# Nanobody substitutions at the interface with a Leuconostoc bacteriocin immunity protein

The target was a bacteriocin immunity protein from Leuconostoc.

Target sequence: MNRKKTQFWQMVNEIATDSSSDISRQEREILAHANQNMEHGIDDIKVAEDLKYKLSEQFITQGRLSATLVPIQSELLRLYLGYGRRDNISL

Starting nanobody, numbered sequentially along the chain: EVQLVESGGGLVQAGGSLRLSCVASGITISNLLMAWYRQPPGNERDWVATIIKGLTFYADSVKGRFTVSRDNAKNTLYLQMNSLEPEDTATYYCWDSRNRIWGQGTLVTVSS

Predicted structure:
């Protein structure tokens, strides 16, 4: 896994474990789950796809995501474009 | 009281550089997630850059041109903006994730 992807997962971990952050319990659980999968050696592409899906569901359900998570969404699209054009999921 | 005060904006020619500062008071920023956002005229605020501890992340539109950093001794967040383009014209805001506060903003105008 390259340096930029490694730094991305470090950011996910830092946000998930920062108790002073403004993210919701549900948002924190989503990030924590991604961290656990990475720690258990699940393929990073699969973890990233699951994370994209869960954040999209959260946005649709709640109508918003915390501003703290914006860099996570942006970096997911940049680092993990996925097969085809999955970054074009309609909202 | 927690305050964030941005400065360093102004009028600059395309291709030019500016450094924005965000001085924090009432809070120590050294371990916080801090970010820069910008609001182009008539538009919503867009994410620009984030720093959390020693890690930095950038929106695609500014990557390679902008650098976020902080000086813990001065409790100050910086945004170095190079190779400015007219599309970078916006009010730039500093943001603190812990208190969900914004500064007053500093206007950057990039002319062709």
């Amino acid at each position: 896994m390259n340096r930029k992807k490694t730094q991305f997962w470090q950011m996910v971990n830092e946000i998930a474990t920062d108790s002073s952050s403004d993210i919701s319990r549900q948002e924190r659980e989503i990030l924590a789950h991604a961290n656990q999968n990475m720690e258990h050696g699940i393929d990073d592409i699969k973890v990233a796809e699951d994370l994209k899906y869960k954040l999209s569901e959260q946005f649709i359900t709640q109508g918003r995501l915390s501003a703290t998570l914006v860099p996570i969404q942006s970096e997911l699209l940049r680092l993990y474009l996925g097969y085809g054009r999955r970054d074009n999921i309609s909202l | 009281e927690v305050q964030l005060v941005e400065s360093g904006g102004g009028l600059v020619q395309a291709g030019g550089s500016l450094r924005l500062s965000c001085v924090a008071s009432g809070i120590t920023i050294s371990n916080l997630l801090m970010a820069w956002y910008r609001q182009p005229p008539g538009n919503e605020r867009d994410w620009v850059a984030t720093i959390i501890k020693g890690l930095t992340f950038y929106a695609d539109s500014v990557k390679g041109r902008f650098t976020v950093s902080r000086d813990n001794a001065k409790n100050t967040l910086y945004l170095q903006m190079n190779s400015l383009e007219p599309e970078d014209t916006a009010t730039y805001y500093c943001w603190d994730s812990r208190n969900r506060i914004w500064g007053q903003g500093t206007l950057v105008t990039v002319s062709s």

All structures and outcomes were predicted by computation, and none was measured experimentally.

## L32K

The first candidate replaced Leu32 in the binder's CDR1, which had no stable contact with the target. The calculation strongly favored L32K, and it became the current lead. Lys32 only grazed target Ser20, but the binder shifted: its Leu33 moved from target Ile15 to Thr68, and its Trp47 reached Met11. A polar residue may have suited this position better than an unpartnered hydrophobic one.

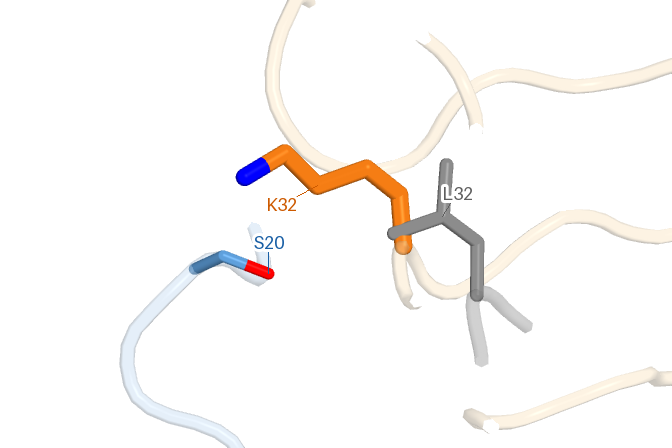
L32K near target Ser20, with the old side chain in gray, the new one in orange and the target in blue. Each close-up shows one of several predicted models, with close polar atoms joined by dashes; the discussion ignores those that don't recur across predictions.

## A59V and R100K

In the binder, Ala59 of CDR2 had no steady partner, whereas Arg100 of CDR3 lay against target Asp22, forming a salt bridge and a backbone hydrogen bond with it. The double substitution was far inferior by the score. No reliable binding mode emerged, and neither change could be blamed individually.

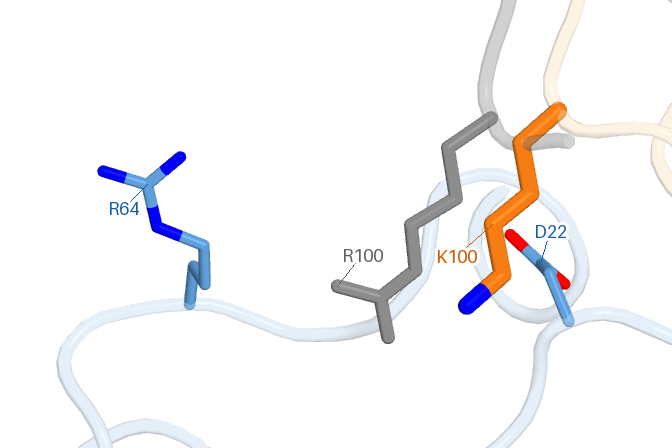
R100K with target Asp22 and Arg64.

## R100Y

Here the same Asp22-binding arginine alone became tyrosine. The modelled interaction got much weaker, and the binder could not be placed with confidence. A neutral aromatic ring probably could not reproduce the guanidinium group's pairing with the target's acidic loop residue.

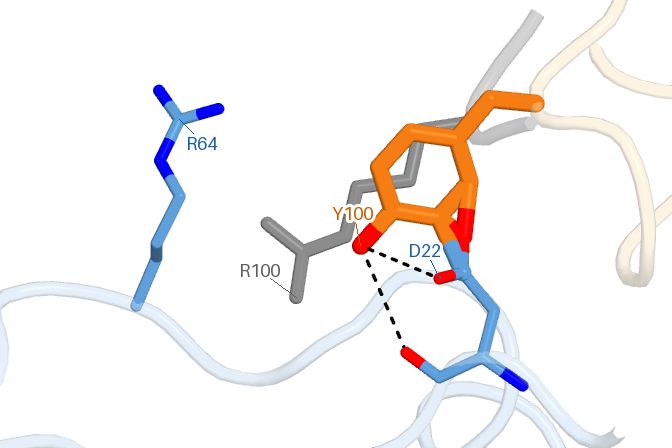
R100Y with target Asp22 and Arg64.

## L55G

Binder Leu55, in CDR2, rested against the helical target residue Glu14. The glycine candidate underperformed badly in silico and had no dependable pose. Glycine presumably removed useful cover from the helix and may also have loosened the binder's loop.

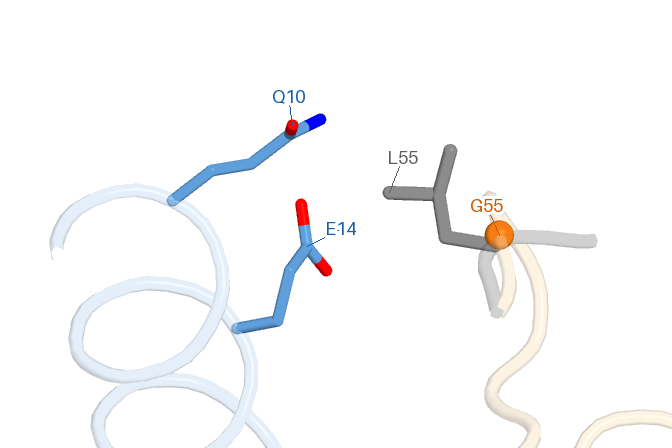
L55G laid onto the earlier design's pose, with target Gln10 and Glu14.

## I52V and S97M

Binder Ile52, in CDR2, also contacted target Glu14. Ser97, in CDR3, lay against target Ser21 and hydrogen-bonded to Thr68 and to both the backbone and side chain of Asp22. Substituting the two together was heavily disfavored by the calculation. The complex was too uncertain to interpret, although methionine could not have supplied the serine's hydroxyl bonds.

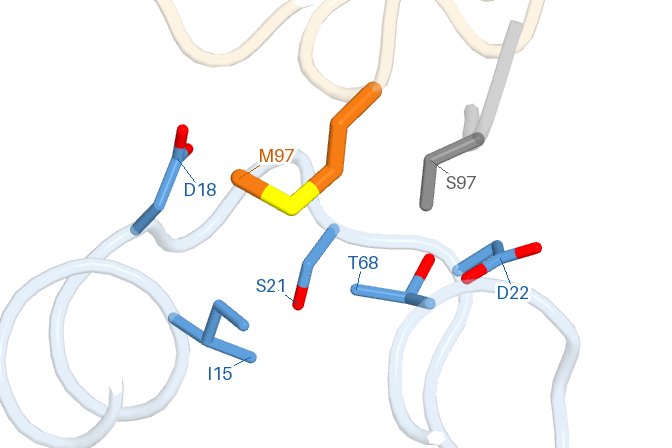
S97M among target Ile15, Asp18, Ser21, Asp22 and Thr68.

## S97G

Binder Ser97, with its bonds to target Asp22 and Thr68, was next reduced to glycine. This candidate was far inferior to the current lead by the score and lacked a credible pose. Since glycine adds no bulk, the likely cause was the missing hydroxyl or a more flexible backbone.

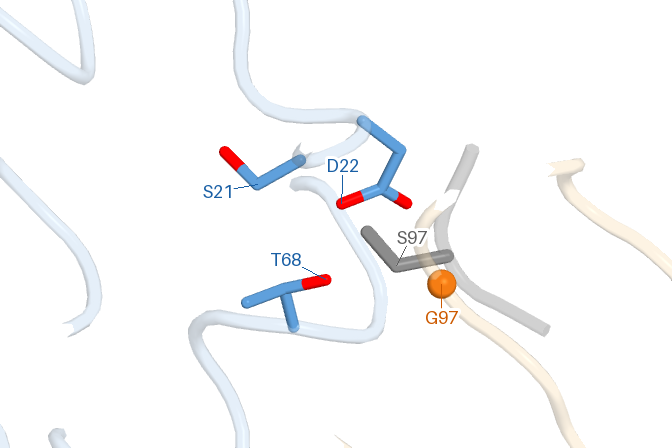
S97G with target Ser21, Asp22 and Thr68.

## S97R

Arginine then replaced the same serine, beside target Ser21, Asp22 and Thr68. The modelled interaction again became much weaker, with no trustworthy placement. Although arginine can pair with aspartate, this site appeared to need a short hydrogen-bonding side chain.

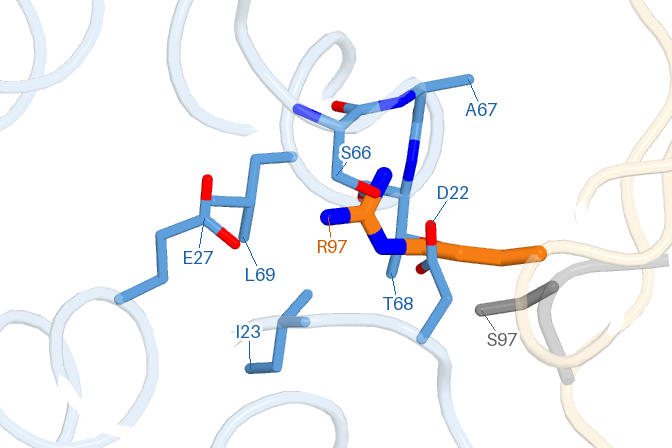
S97R laid onto the earlier design's pose, with target residues including Asp22, Glu27 and Thr68.

## R98P

Arg98, in the binder's CDR3, leaned on the target loop at Ser20. The proline candidate outperformed the current lead by a wide margin in silico and took its place. Pro98 kept the Ser20 contact, while binder Lys53 lost its salt bridge to target Glu14. The contacts did not explain the gain, but proline may have stiffened CDR3 in a suitable shape.

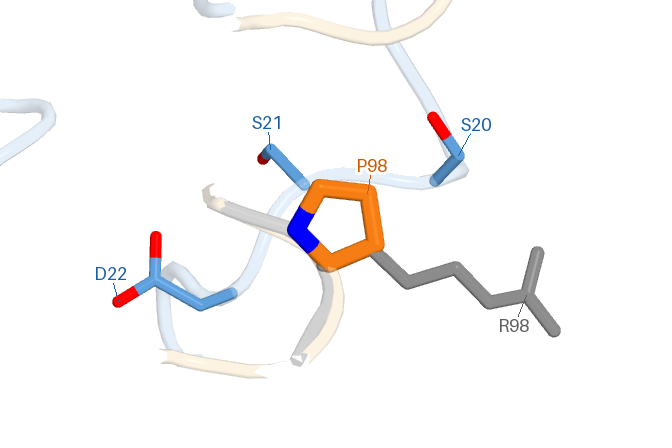
R98P beside target Ser20, Ser21 and Asp22.

## R100Q

In the current lead, now carrying Lys32 and Pro98, binder Arg100 was still in contact with target Asp22. The calculation strongly disfavored glutamine in its place. Gln100 also reached Asp22, but binder Trp47 exchanged target Met11 and Glu75 for Val70 and Ser74, and binder Ile52 left Asp18. Arginine may therefore have helped to position the whole nanobody.

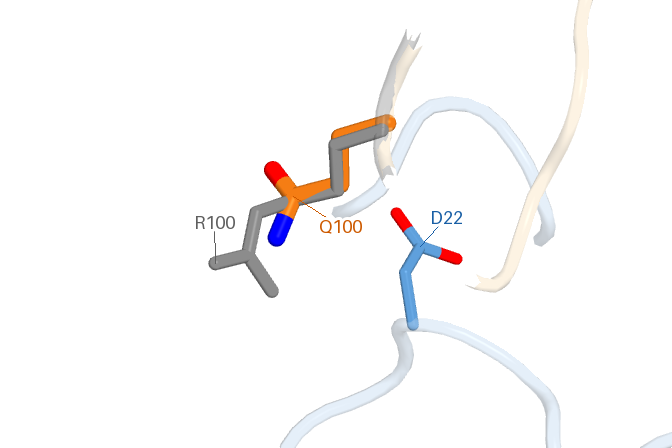
R100Q with target Asp22.

## R100K

This candidate put lysine, on its own, in place of the binder arginine facing target Asp22. It was far inferior by the score, even though Lys100 kept both the contact and the charge. Together with the tyrosine and glutamine results, this suggested that the shape and hydrogen-bonding capacity of the guanidinium group mattered.

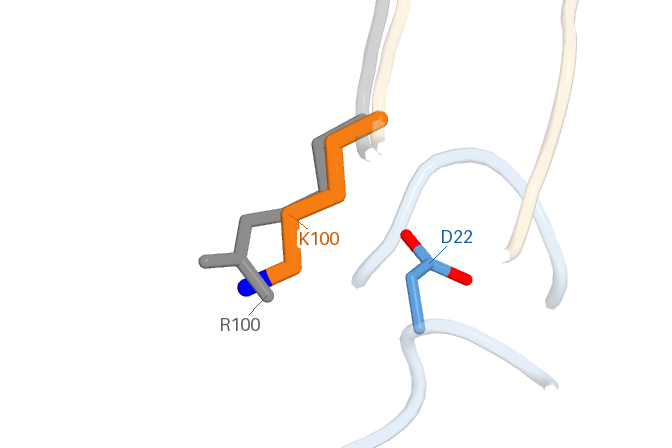
R100K with target Asp22.

## K32N and L55V

Binder Lys32 brushed target Ser20, and binder Leu55 rested on Glu14. With both substitutions the modelled interaction got stronger, and the pair was carried forward. Asn32 had no persistent partner, and Val55 only skimmed target Gln10 and Glu14. These sparse contacts neither explained the improvement nor showed which substitution produced it.

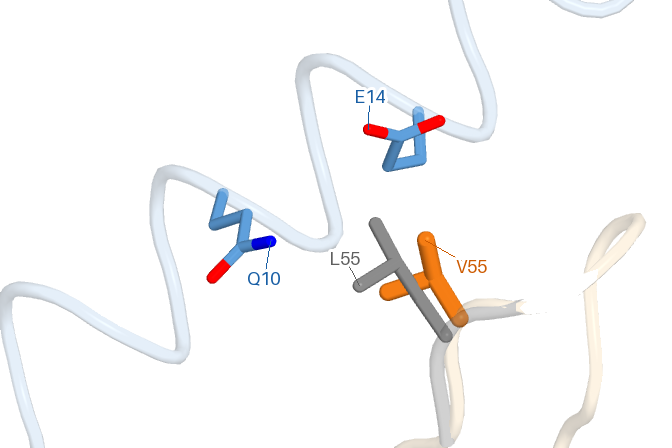
L55V with target Gln10 and Glu14.

## N31H

Asn31, in the binder's CDR1, made only marginal contact with target Asp18. The histidine candidate was about level with the current lead in silico and was not retained. His31 lightly touched Asp18 and Ser20, and the position was probably too peripheral to matter much.

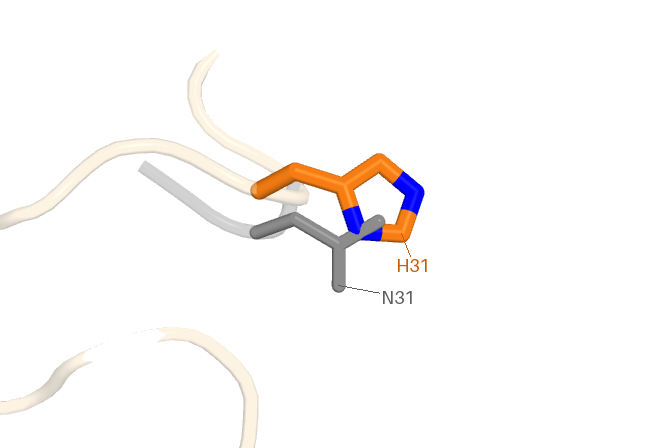
N31H, with no target residue close enough to be drawn.

## L33T

Binder Leu33, also in CDR1, sat against target Ser21 and Thr68. Threonine was strongly disfavored by the calculation. Thr33 formed hydrogen bonds to target Asp18 and the Ser20 backbone, but gave up the leucine's contacts, and binder Tyr37 lost its packing against target Ala67. The new polar bonds apparently did not compensate for leucine's nonpolar fit.

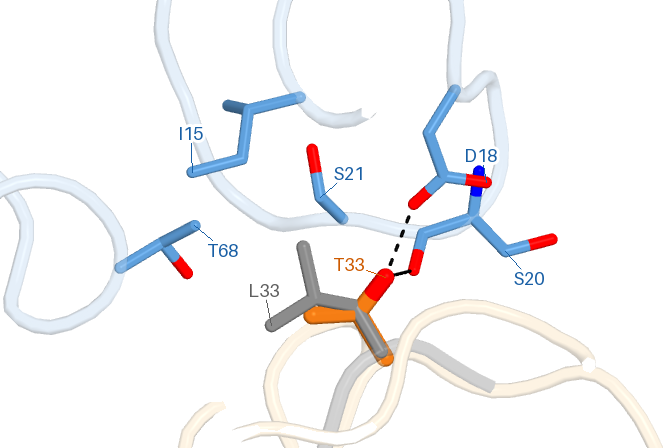
L33T among target Ile15, Asp18, Ser20, Ser21 and Thr68.

## V55L

Binder Val55, at the fringe of target Gln10 and Glu14, was returned to leucine. The score was essentially unchanged, and valine stayed. Leu55 regained firmer contact with Glu14, while binder Arg100 came near the like-charged target Arg64. Either aliphatic residue thus seemed adequate, which pointed to K32N as the likelier source of the earlier paired gain.

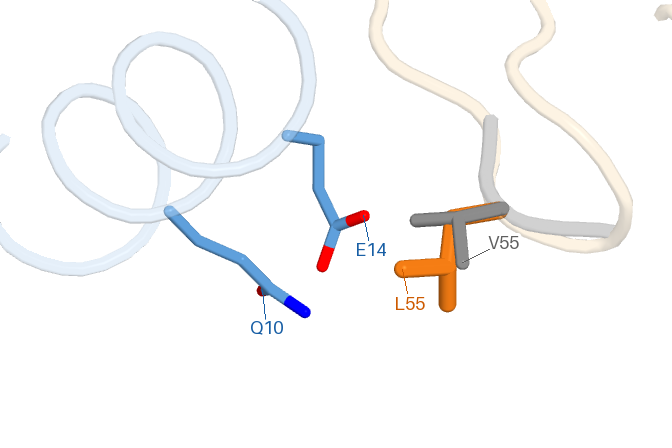
V55L with target Gln10 and Glu14.

## F57L

Phe57, in the binder's CDR2, lay across target Gln10, Met11 and Glu14. The leucine candidate was superior by the score and became the current lead. Leu57 met target Phe8 and Met11 as the pose shifted, bringing binder Thr50 and Ile52 onto Met11 and Leu33 onto Ile15. Binder Tyr37 lost its hold on target Ala67 and Val70. The smaller side chain probably let CDR2 settle more closely on the hydrophobic face of the helix.

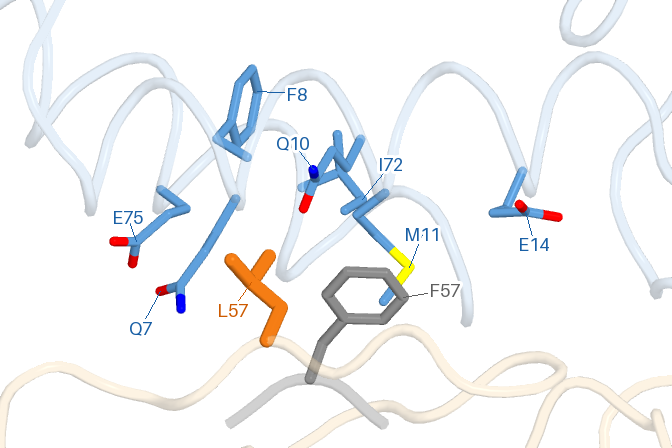
F57L with target residues including Phe8, Gln10, Met11 and Glu14.

## L57Y

Tyrosine then replaced binder Leu57, the partner of target Phe8 and Met11. The modelled interaction got weaker. Tyr57 contacted Gln7 and Met11, and the pose moved again: binder Tyr37 recovered target Ala67 and Val70, while binder Leu33 left Ile15 and Ser21, and Thr50 left Met11. This partial reversal suggested that an aromatic ring was too bulky for the preferred arrangement.

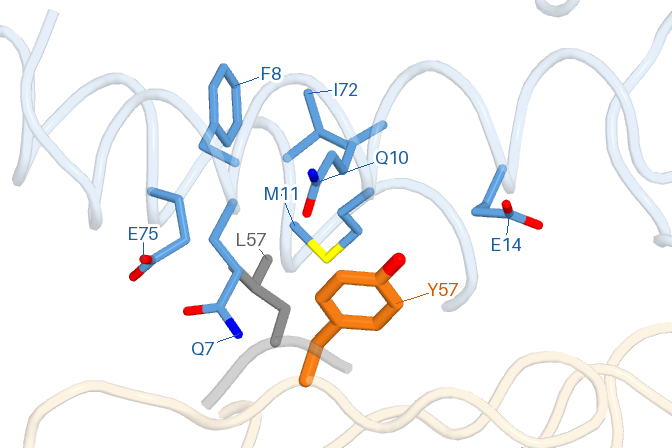
L57Y with target residues including Gln7, Phe8 and Met11.

## L33Y and P98A

Binder Leu33 now touched target Ile15, Ser21 and Thr68, and binder Pro98 touched Ser20. The double substitution underperformed severely in silico. Tyr33 kept Ile15 and Thr68 and hydrogen-bonded to the Thr68 backbone, but lost Ser21, while Ala98 remained on Ser20. Binder Lys63 also approached the like-charged target Arg78. Crowding at position 33 or a looser CDR3 could each have contributed.

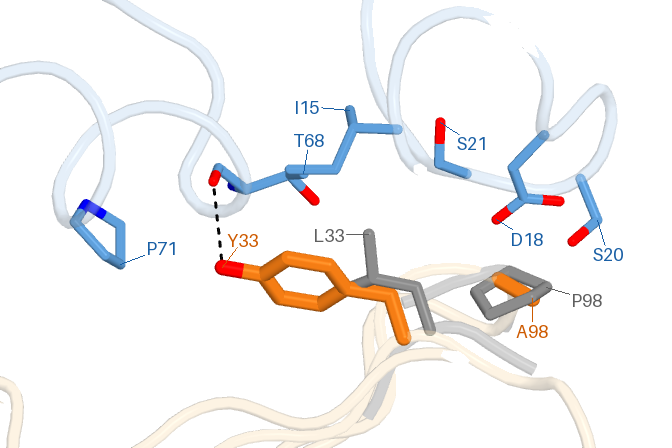
L33Y and P98A with target residues including Ile15, Ser20, Ser21 and Thr68.

## I52G

Binder Ile52 spanned target Met11, Glu14 and Asp18. The calculation disfavored glycine, which barely reached Met11 and Glu14. The backbones of binder Lys53 and Gly54 gained hydrogen bonds to Glu14, but the Lys53 salt bridge, present in the current lead, disappeared, as did the Val55 contact with Glu14. Isoleucine's bulk likely both covered the helix and supported its neighbors.

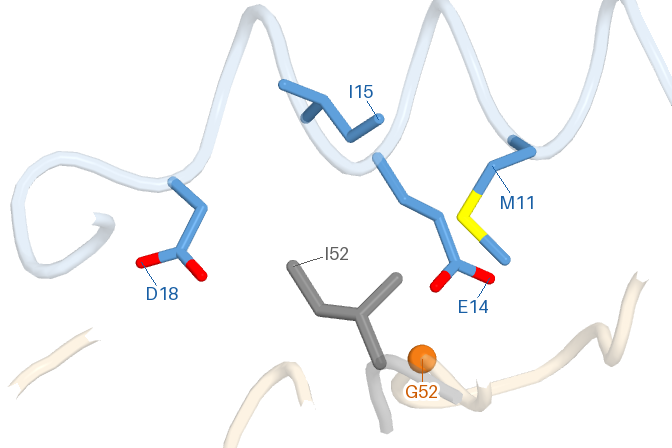
I52G with target Met11, Glu14, Ile15 and Asp18.

## T56E and S97A

Thr56, in the binder's CDR2, grazed target Met11, while binder Ser97 lay against Ser21 and hydrogen-bonded to Asp22. The candidate with both substitutions was far inferior by the score. Glu56 stayed peripheral, near target Gln7 and Met11. Ala97 made no hydrogen bonds, and binder Arg100 lost its bond to the Asp22 backbone. The missing hydroxyl was a plausible cause, consistent with the other Ser97 substitutions, though T56E was not tested separately.

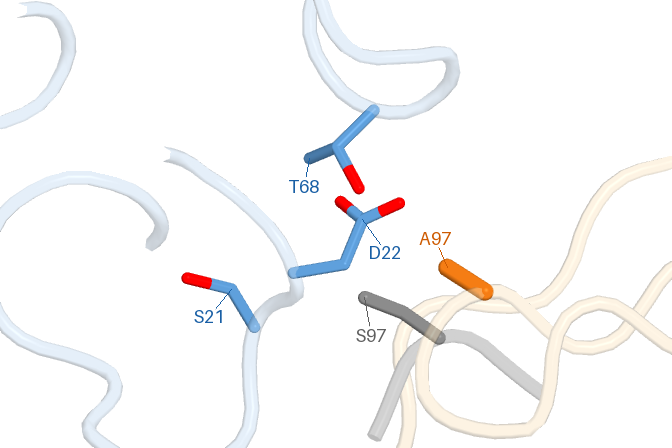
S97A with target Ser21, Asp22 and Thr68.

## The resulting design

The best design was the F57L candidate, which carried L32N, L55V, F57L and R98P relative to the start. It was far superior to the starting nanobody by the score, and its interface was predicted with confidence.

Final sequence: EVQLVESGGGLVQAGGSLRLSCVASGITISNNLMAWYRQPPGNERDWVATIIKGVTLYADSVKGRFTVSRDNAKNTLYLQMNSLEPEDTATYYCWDSPNRIWGQGTLVTVSS

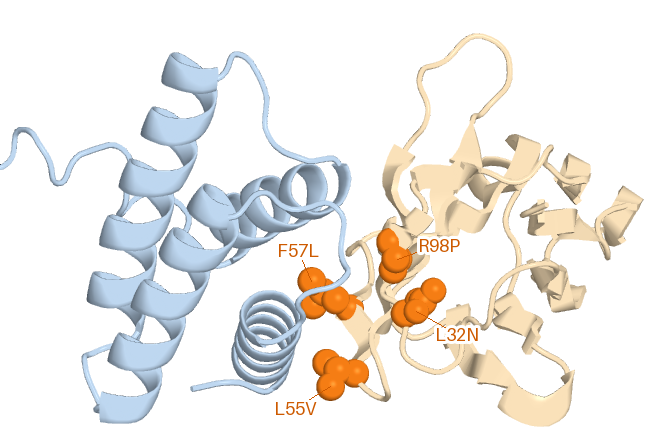
The final complex, with the target in pale blue, the binder in pale orange and the side chains that differ from the start as orange spheres.

## What the predictions favored against this target

At the target loop from Ser20 to Asp22, the predictions favored a precise CDR3: a small hydroxyl at binder position 97, proline at 98 and arginine at 100. Every candidate that replaced Ser97 or Arg100 fared much worse, even when lysine preserved the charge.

On the target helix bearing Phe8, Met11, Glu14 and Ile15, they favored medium-sized aliphatic side chains: leucine at binder positions 33 and 57, isoleucine at 52, and valine or leucine at 55. In the final model, binder Trp47 and Trp95 added packing against target Pro71 and Ala67, respectively, and binder Lys53 and Asp60 formed salt bridges with Glu14 and Lys4, though none of these binder positions was varied. At the edge, polar residues were preferred to leucine at position 32, and position 31 accepted either asparagine or histidine.

The calculations argued against glycine at positions 52 and 55, aromatic rings at 57, and trading the packing of Leu33 for additional hydrogen bonds.